The target is a rhodanese domain-containing protein from Hyphomicrobiales.

Target sequence: MNRRAFLLLAATCSLPRHAEAQTPLPSLSVRETHEAVKAGKLVLVDIRTSEEWADTGVPEGAIKLDMTGSAFEVRLAALKLDHPGKPIALICRTGNRTSTLQKKLAGRGWTNLIDVRGGLLGNPKDKGWLAEGLPVTTYP

Starting nanobody, numbered sequentially along the chain: EVQLVESGGGLVQAGGSLRLFCAASGFTVSKYNMAWLRQAPGKRREWVALIYLDGSPSYADSVKDRFTISRDNAKNTVSLQMNSLKPEDTAIYFCARLYVMEVDLWGQGTQVTVSS

All structures here are computed, and the effect of each mutation is inferred from those predictions rather than measured.

The first design is Asn33Asp + Tyr59Arg. The binder's Asn33, in CDR1, hydrogen-bonds to the backbone of target Arg108, while Tyr59, in CDR2, only grazes target Ser70, Ala71 and Val74. In our computational screen, the pair is predicted to weaken binding severely. The variant has no reliable placement on the target, so we cannot read its contacts or apportion the damage. The starting sequence remains the parent, the best design so far and the one the next mutations go into.

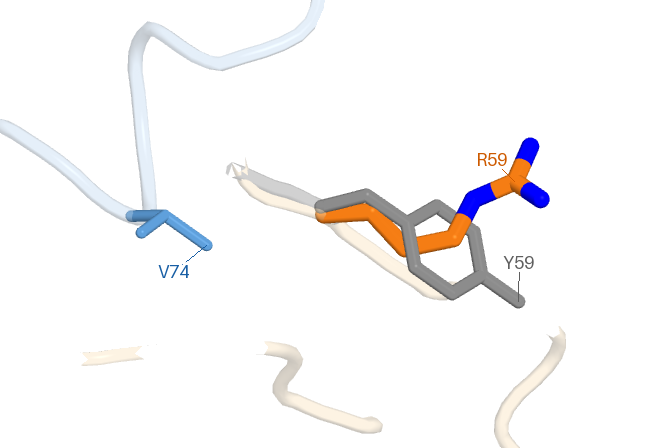
Tyr59Arg near target Val74, with the designs superimposed, the old side chain gray, the new one orange and target residues blue. Dashes in these pictures mark polar contacts in a single prediction; the text counts only contacts that most of the models share.

Asn33Leu + Tyr52Leu changes the same CDR1 residue along with Tyr52 in CDR2, which hydrogen-bonds to target Glu73 and Trp110 and packs against Glu73 and Arg108. The variant's predicted affinity drops sharply, and it is set aside. Again no convincing complex emerges. Leucine side chains cannot hydrogen-bond, so the likely cost is the polar anchoring at one or both positions.

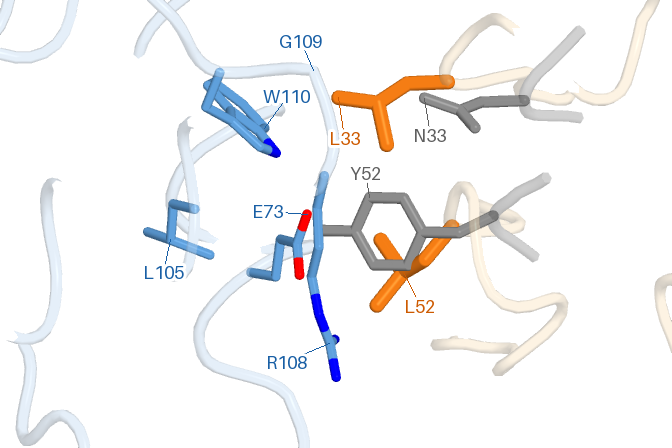
Tyr52Leu and Asn33Leu with target Glu73, Leu105, Arg108, Gly109 and Trp110.

Ser56Gly + Ser58Asn alters two CDR2 serines. Ser56 hydrogen-bonds to target Arg108, and Ser58 to the backbone of target Ser70 and Val74. The bottom line is improved predicted binding, and this becomes the parent. Gly56 gives up its hydrogen bond and only brushes Arg108, but Asn58 keeps both backbone bonds, adds one to Glu73, and packs on Glu73 and Val74. Elsewhere, binder Asp61 gains a hydrogen bond to Ser70, and binder Glu102 packs on target Lys80. The longer amide plausibly reaches more of the backbone where the target's loop turns into helix, although the two mutations are not tested apart.

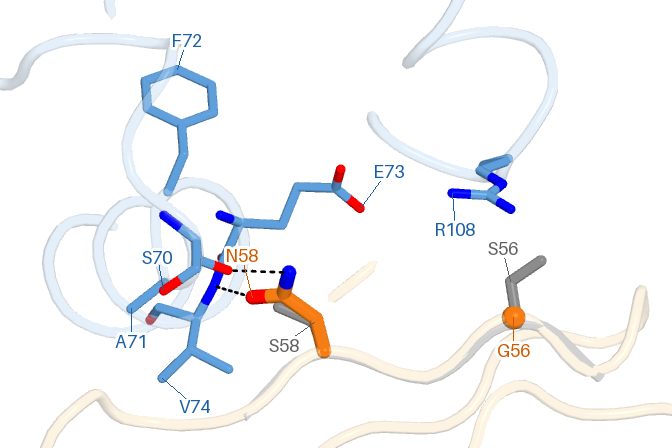
Ser58Asn and Ser56Gly with target Ser70 through Val74 and Arg108, with the designs superimposed.

Next is Glu102Leu in CDR3, where the glutamate both packs against target Lys80 and forms a salt bridge with it. The resulting binder is predicted to be about as tight as the parent, so the parent is kept. Leu102 loses the salt bridge but still lies against Lys80. Lysine has a long hydrocarbon stem, and packing there may be worth about as much as pairing with its charge.

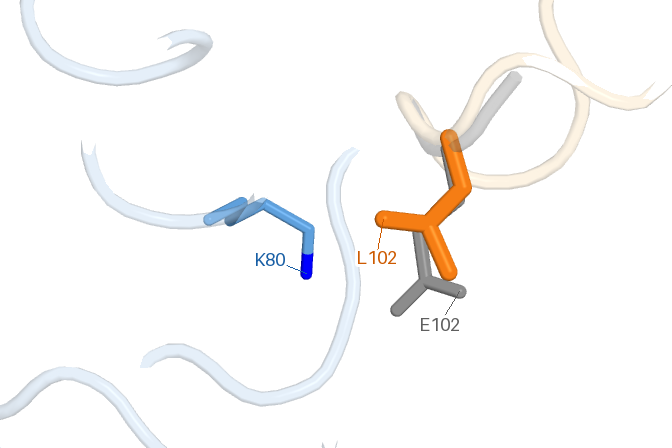
Glu102Leu beside target Lys80.

Tyr52Met changes only the tyrosine that bonds to target Glu73 and Trp110 and rests against Arg108. In silico, affinity falls far below the parent's, and the mutation is discarded. No dependable binding mode is found, and this time one residue is responsible. Methionine is large and hydrophobic but has neither a flat ring nor a hydroxyl, which suggests that the site needs more than bulk.

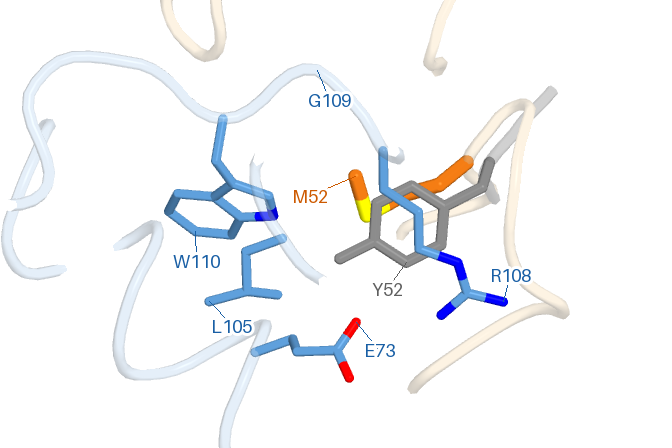
Tyr52Met with target Glu73, Leu105, Arg108, Gly109 and Trp110, with the designs superimposed.

Thr28Glu + Leu50Ser + Tyr52Leu + Tyr59Trp spans CDR1 and CDR2. Thr28 has no consistent contact, Leu50 packs on target Val74, Tyr52 holds Glu73 and Trp110, and Tyr59 skims the surface around Val74. This binder is a much weaker predicted hit than the parent, which stays. Its position on the target is unresolved. Losing Tyr52 could be explanation enough, and a small polar serine at 50 would probably cover Val74 poorly as well.

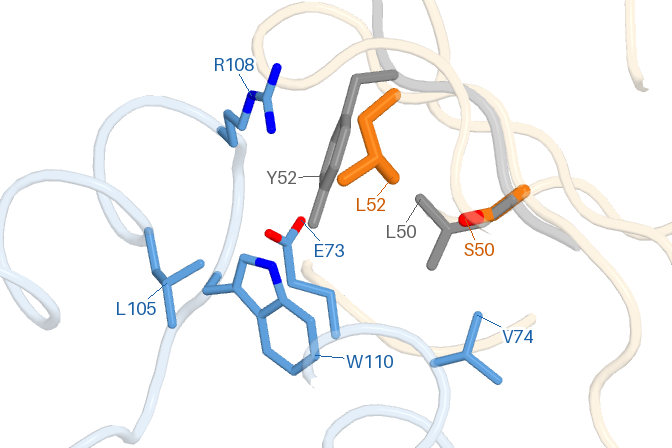
Tyr52Leu and Leu50Ser with target Glu73, Val74, Leu105, Arg108 and Trp110, with the designs superimposed.

In Ser30Phe + Asn33Gly + Tyr52Phe + Tyr59Ile, Ser30 has no regular partner and Tyr59 is peripheral, while Asn33 and Tyr52 supply hydrogen bonds to the target's Arg108 backbone, Glu73 and Trp110. Our screen predicts that the combination weakens binding greatly, and none of it is retained. There is no trustworthy complex to inspect. Phenylalanine keeps the ring at 52, so it is tempting to blame the missing hydroxyl, but three accompanying mutations prevent that conclusion.

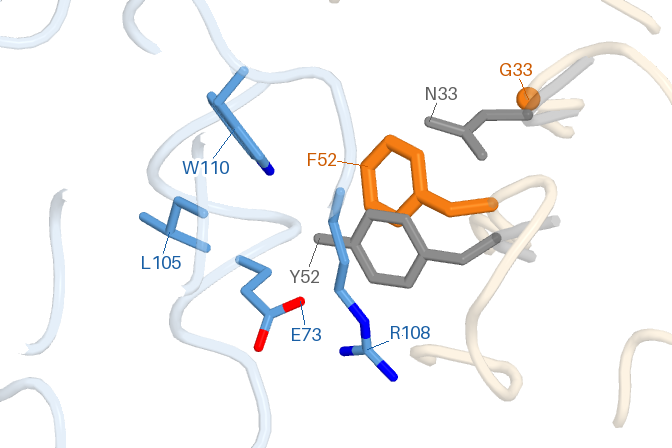
Tyr52Phe and Asn33Gly with target Glu73, Leu105, Arg108 and Trp110, with the designs superimposed.

Ser30Ile + Tyr52Thr + Asp54Ser + Gly56Tyr combines the noncontacting Ser30 with three CDR2 residues around target Arg108. Tyr52 packs on that arginine, Asp54 forms a salt bridge with it, and Gly56 lightly touches it. The variant's computed affinity decreases steeply, leaving the parent in place. It does not dock with any certainty. Threonine has a hydroxyl but is probably too short to stand in for tyrosine, and serine removes the charge facing Arg108, so several causes are possible.

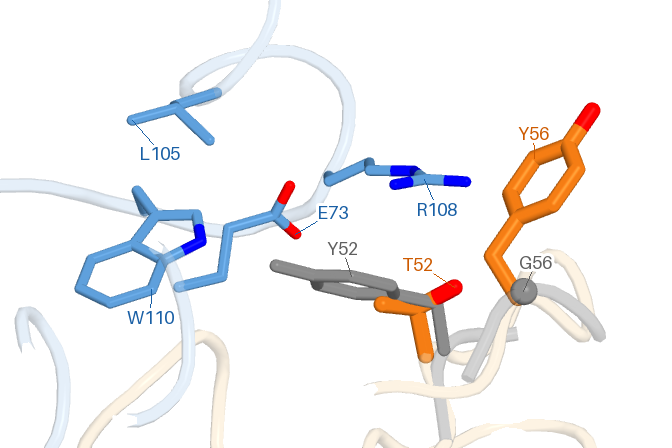
Tyr52Thr and Gly56Tyr with target Glu73, Leu105, Arg108 and Trp110, with the designs superimposed.

Asp54Glu + Asn58Ile + Tyr59Phe + Val100Pro involves the salt bridge to target Arg108, the backbone bonds from Asn58, the glancing Tyr59, and a CDR3 valine that packs on target Thr111. The verdict is far poorer predicted binding, and the design is dropped. With the complex uncertain, we have only chemistry to go on. Isoleucine cannot reproduce the side-chain hydrogen bonds of Asn58, though a longer acid at 54 or a proline constraining CDR3 could also contribute.

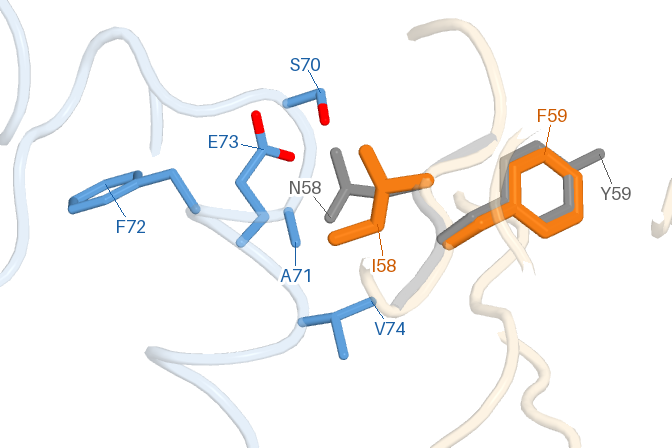
Asn58Ile and Tyr59Phe with target Ser70 through Val74, with the designs superimposed.

Lys31Asn + Tyr59Ser changes a CDR1 lysine with no persistent contact and the tyrosine that just reaches target Ser70, Ala71 and Val74. The resulting binder is predicted to be much looser than the parent and is not kept. Here we do have a complex to examine. Asn31 remains uninvolved and Ser59 grazes the same residues, yet binder Glu102 loses both its packing and its salt bridge with Lys80. The local contacts do not explain this. Perhaps Tyr59 supports the binder's own structure, though Lys31Asn cannot be excluded.

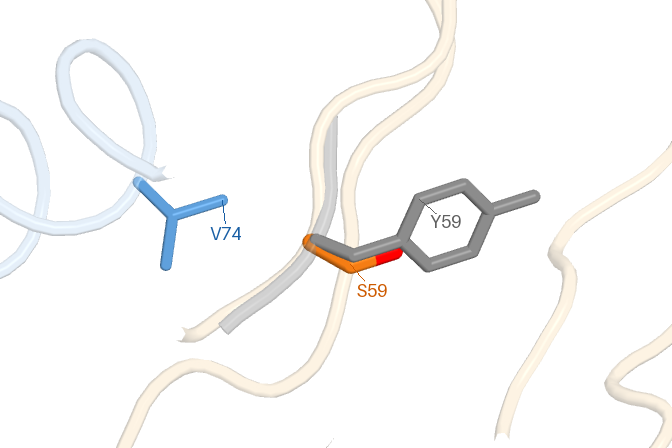
Tyr59Ser near target Val74.

Asp54Asn + Tyr59Thr replaces the acid paired with target Arg108 and that same lightly touching tyrosine. Modelled affinity declines greatly relative to the parent, which again stands. Neutral Asn54 merely brushes target Gly107 and Arg108, while Thr59 keeps the faint contacts of the tyrosine. The binder also loses Leu50's packing on Val74, Asn58's bond to the Glu73 backbone and Glu102's packing on Lys80. The missing salt bridge is a reasonable suspect, but every design that replaces Tyr59 has also fared badly, so either mutation could be loosening the interface.

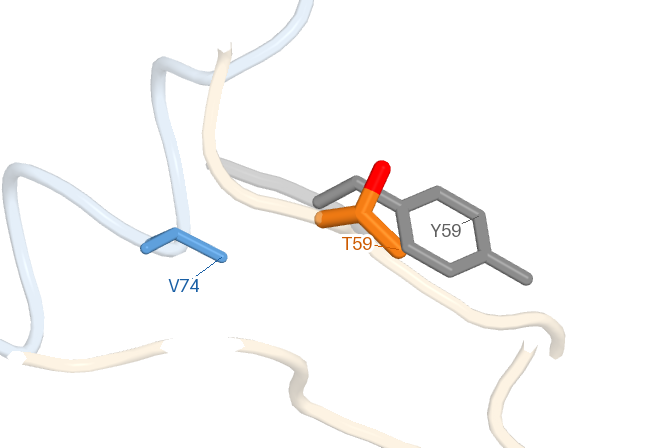
Tyr59Thr near target Val74.

Tyr99His + Val100Phe moves to CDR3, where Tyr99 makes no sustained contact and Val100 packs on target Thr111. This binder is a stronger predicted hit and takes over as the parent. His99 has no steady partner either, and Phe100 packs on the same threonine. The contacts offer no clear explanation. A change in how the loop sits is possible, and we cannot credit either mutation alone.

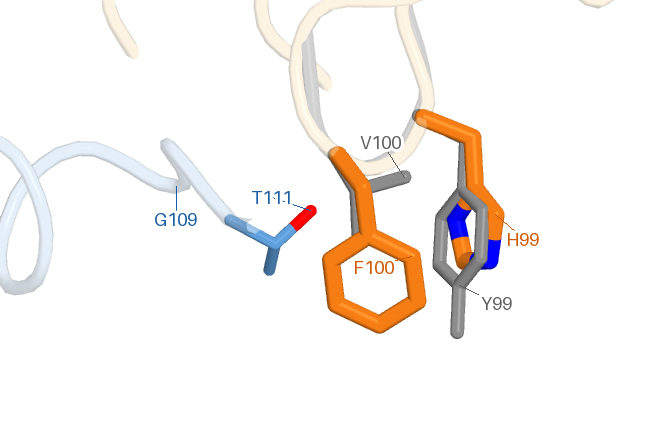
Val100Phe and Tyr99His with target Gly109 and Thr111.

Glu102Leu now comes up in this new background, where the glutamate forms a salt bridge with target Lys80. It is predicted to leave binding essentially unchanged and is not adopted. Leucine again packs on Lys80 in place of the charge pair, reinforcing the idea that this salt bridge is replaceable.

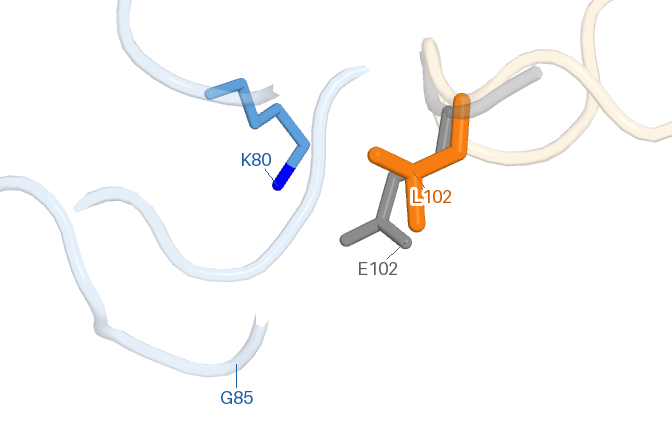
Glu102Leu with target Lys80 and Gly85.

Asn33Asp, on its own, changes the residue that hydrogen-bonds to the backbone of target Arg108. The variant's predicted affinity falls drastically, so Asn33 stays. No credible complex forms, even though the two side chains are nearly identical in shape. Asparagine can donate a hydrogen bond to a backbone carbonyl, whereas charged aspartate cannot and would be repelled by it. That is the likely reason, and this mutation could by itself account for the first design's result.

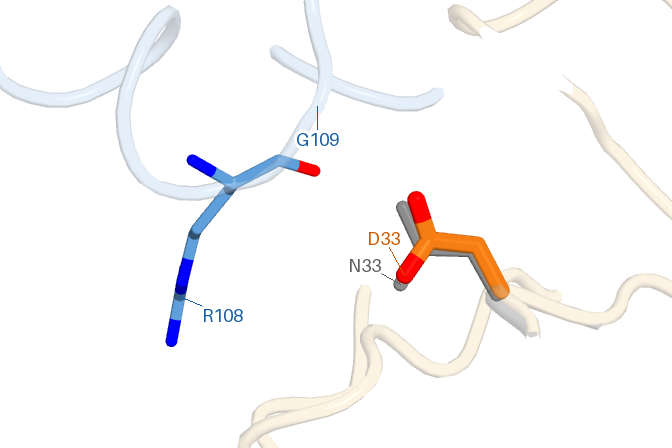
Asn33Asp with target Arg108 and Gly109, with the designs superimposed.

Phe100Ala trims the ring that packs on target Thr111 down to a methyl group. The bottom line is better predicted binding, making this the new parent, with His99 retained. Ala100 still packs on Thr111, so the ring is evidently not needed for that contact. A smaller residue may let CDR3 settle more comfortably, though the contacts themselves do not show why.

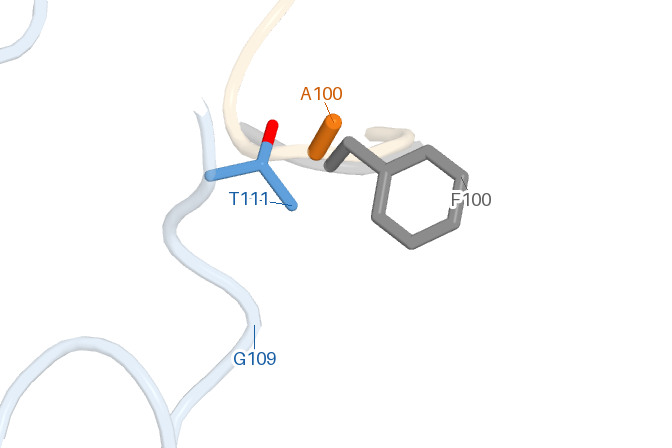
Phe100Ala with target Gly109 and Thr111.

Thr28Ser + Pro57Ala + Glu102Leu + Val103Pro touches all three CDRs. Of these residues only Glu102 consistently meets the target, through packing and a salt bridge with Lys80. The resulting binder is predicted to be tighter than the parent, and all four mutations are carried forward. Ser28 and Ala57 make no steady contact, but Leu102 now packs on target Leu81 as well as Lys80, and Pro103 grazes Leu81. Since Glu102Leu alone was neutral twice, its context probably matters. Proline may shape CDR3 so that the leucine reaches Leu81, although the other mutations could play a part.

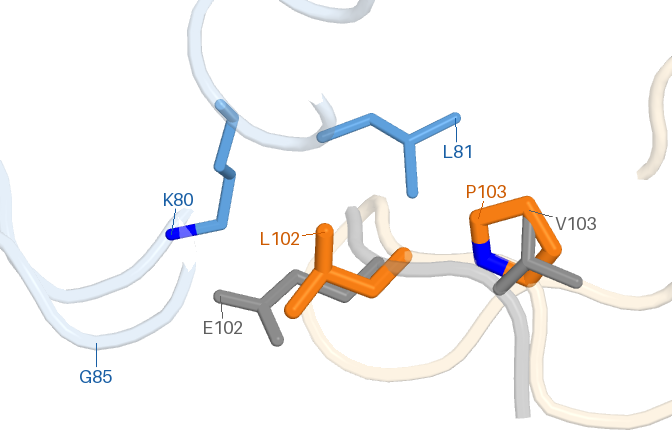
Glu102Leu and Val103Pro with target Lys80, Leu81 and Gly85.

Ala100Lys puts a long, charged side chain where alanine packs on target Thr111. In silico, affinity is on par with the parent's, and alanine is kept. Lys100 packs on Thr111 and gains no other partner. Presumably the base of the side chain makes the contact while the flexible tip reaches solvent.

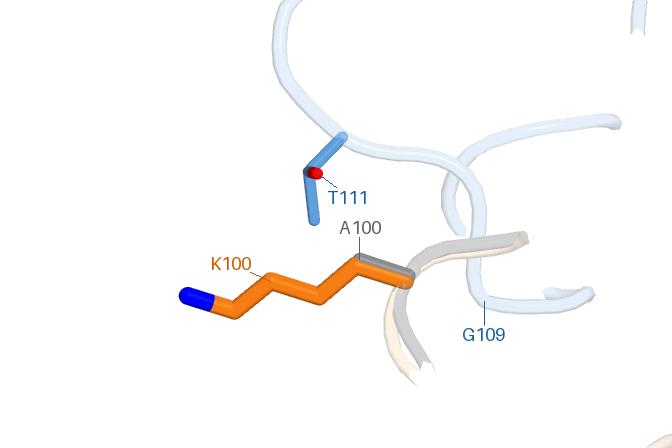
Ala100Lys with target Gly109 and Thr111.

The best design overall is therefore the one completed by Thr28Ser + Pro57Ala + Glu102Leu + Val103Pro, which also carries Gly56, Asn58, His99 and Ala100. It is predicted to bind far better than the starting nanobody, with a confidently modelled interface.

Final sequence: EVQLVESGGGLVQAGGSLRLFCAASGFSVSKYNMAWLRQAPGKRREWVALIYLDGGANYADSVKDRFTISRDNAKNTVSLQMNSLKPEDTAIYFCARLHAMLPDLWGQGTQVTVSS

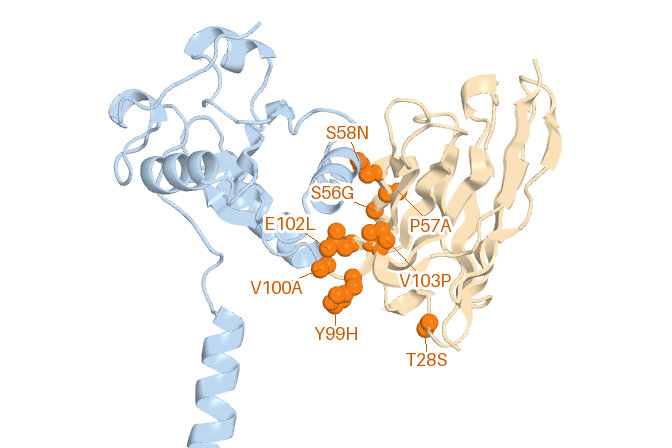
The final complex, with the target pale blue, the binder pale orange and the side chains that differ from the start as orange spheres.

For this target, the predictions favor a precise polar core. Binder position 52 calls for tyrosine, bonding to target Glu73 and Trp110, and position 33 for asparagine, bonding to the Arg108 backbone. Single substitutions make the evidence strongest at these two sites. Asn58 along the backbone of Ser70, Glu73 and Val74, and Asp54 opposite Arg108, are also favored, though both are tested only in combinations.

Around that core, the models place hydrophobic side chains on the target's helix, with binder Trp47 on Val74, Ala77, Ala78 and Leu81, Leu50 on Val74, and Leu102, accompanied by Pro103, on Lys80 and Leu81. Binder Met101 packs on Trp110. At position 100, facing Thr111, alanine is preferred to phenylalanine and lysine is tolerated. The framework adds salt bridges from Arg44 to target Asp82 and from Asp61 to target Arg75, although neither these nor Trp47 and Met101 are probed by mutation.

The predictions argue against an acid at 33, against replacing Tyr52, and against stripping the hydrogen-bonding groups or charge from 58 and 54. They also suggest leaving Tyr59 alone despite its slight contact, with the caveat that it is never changed in isolation.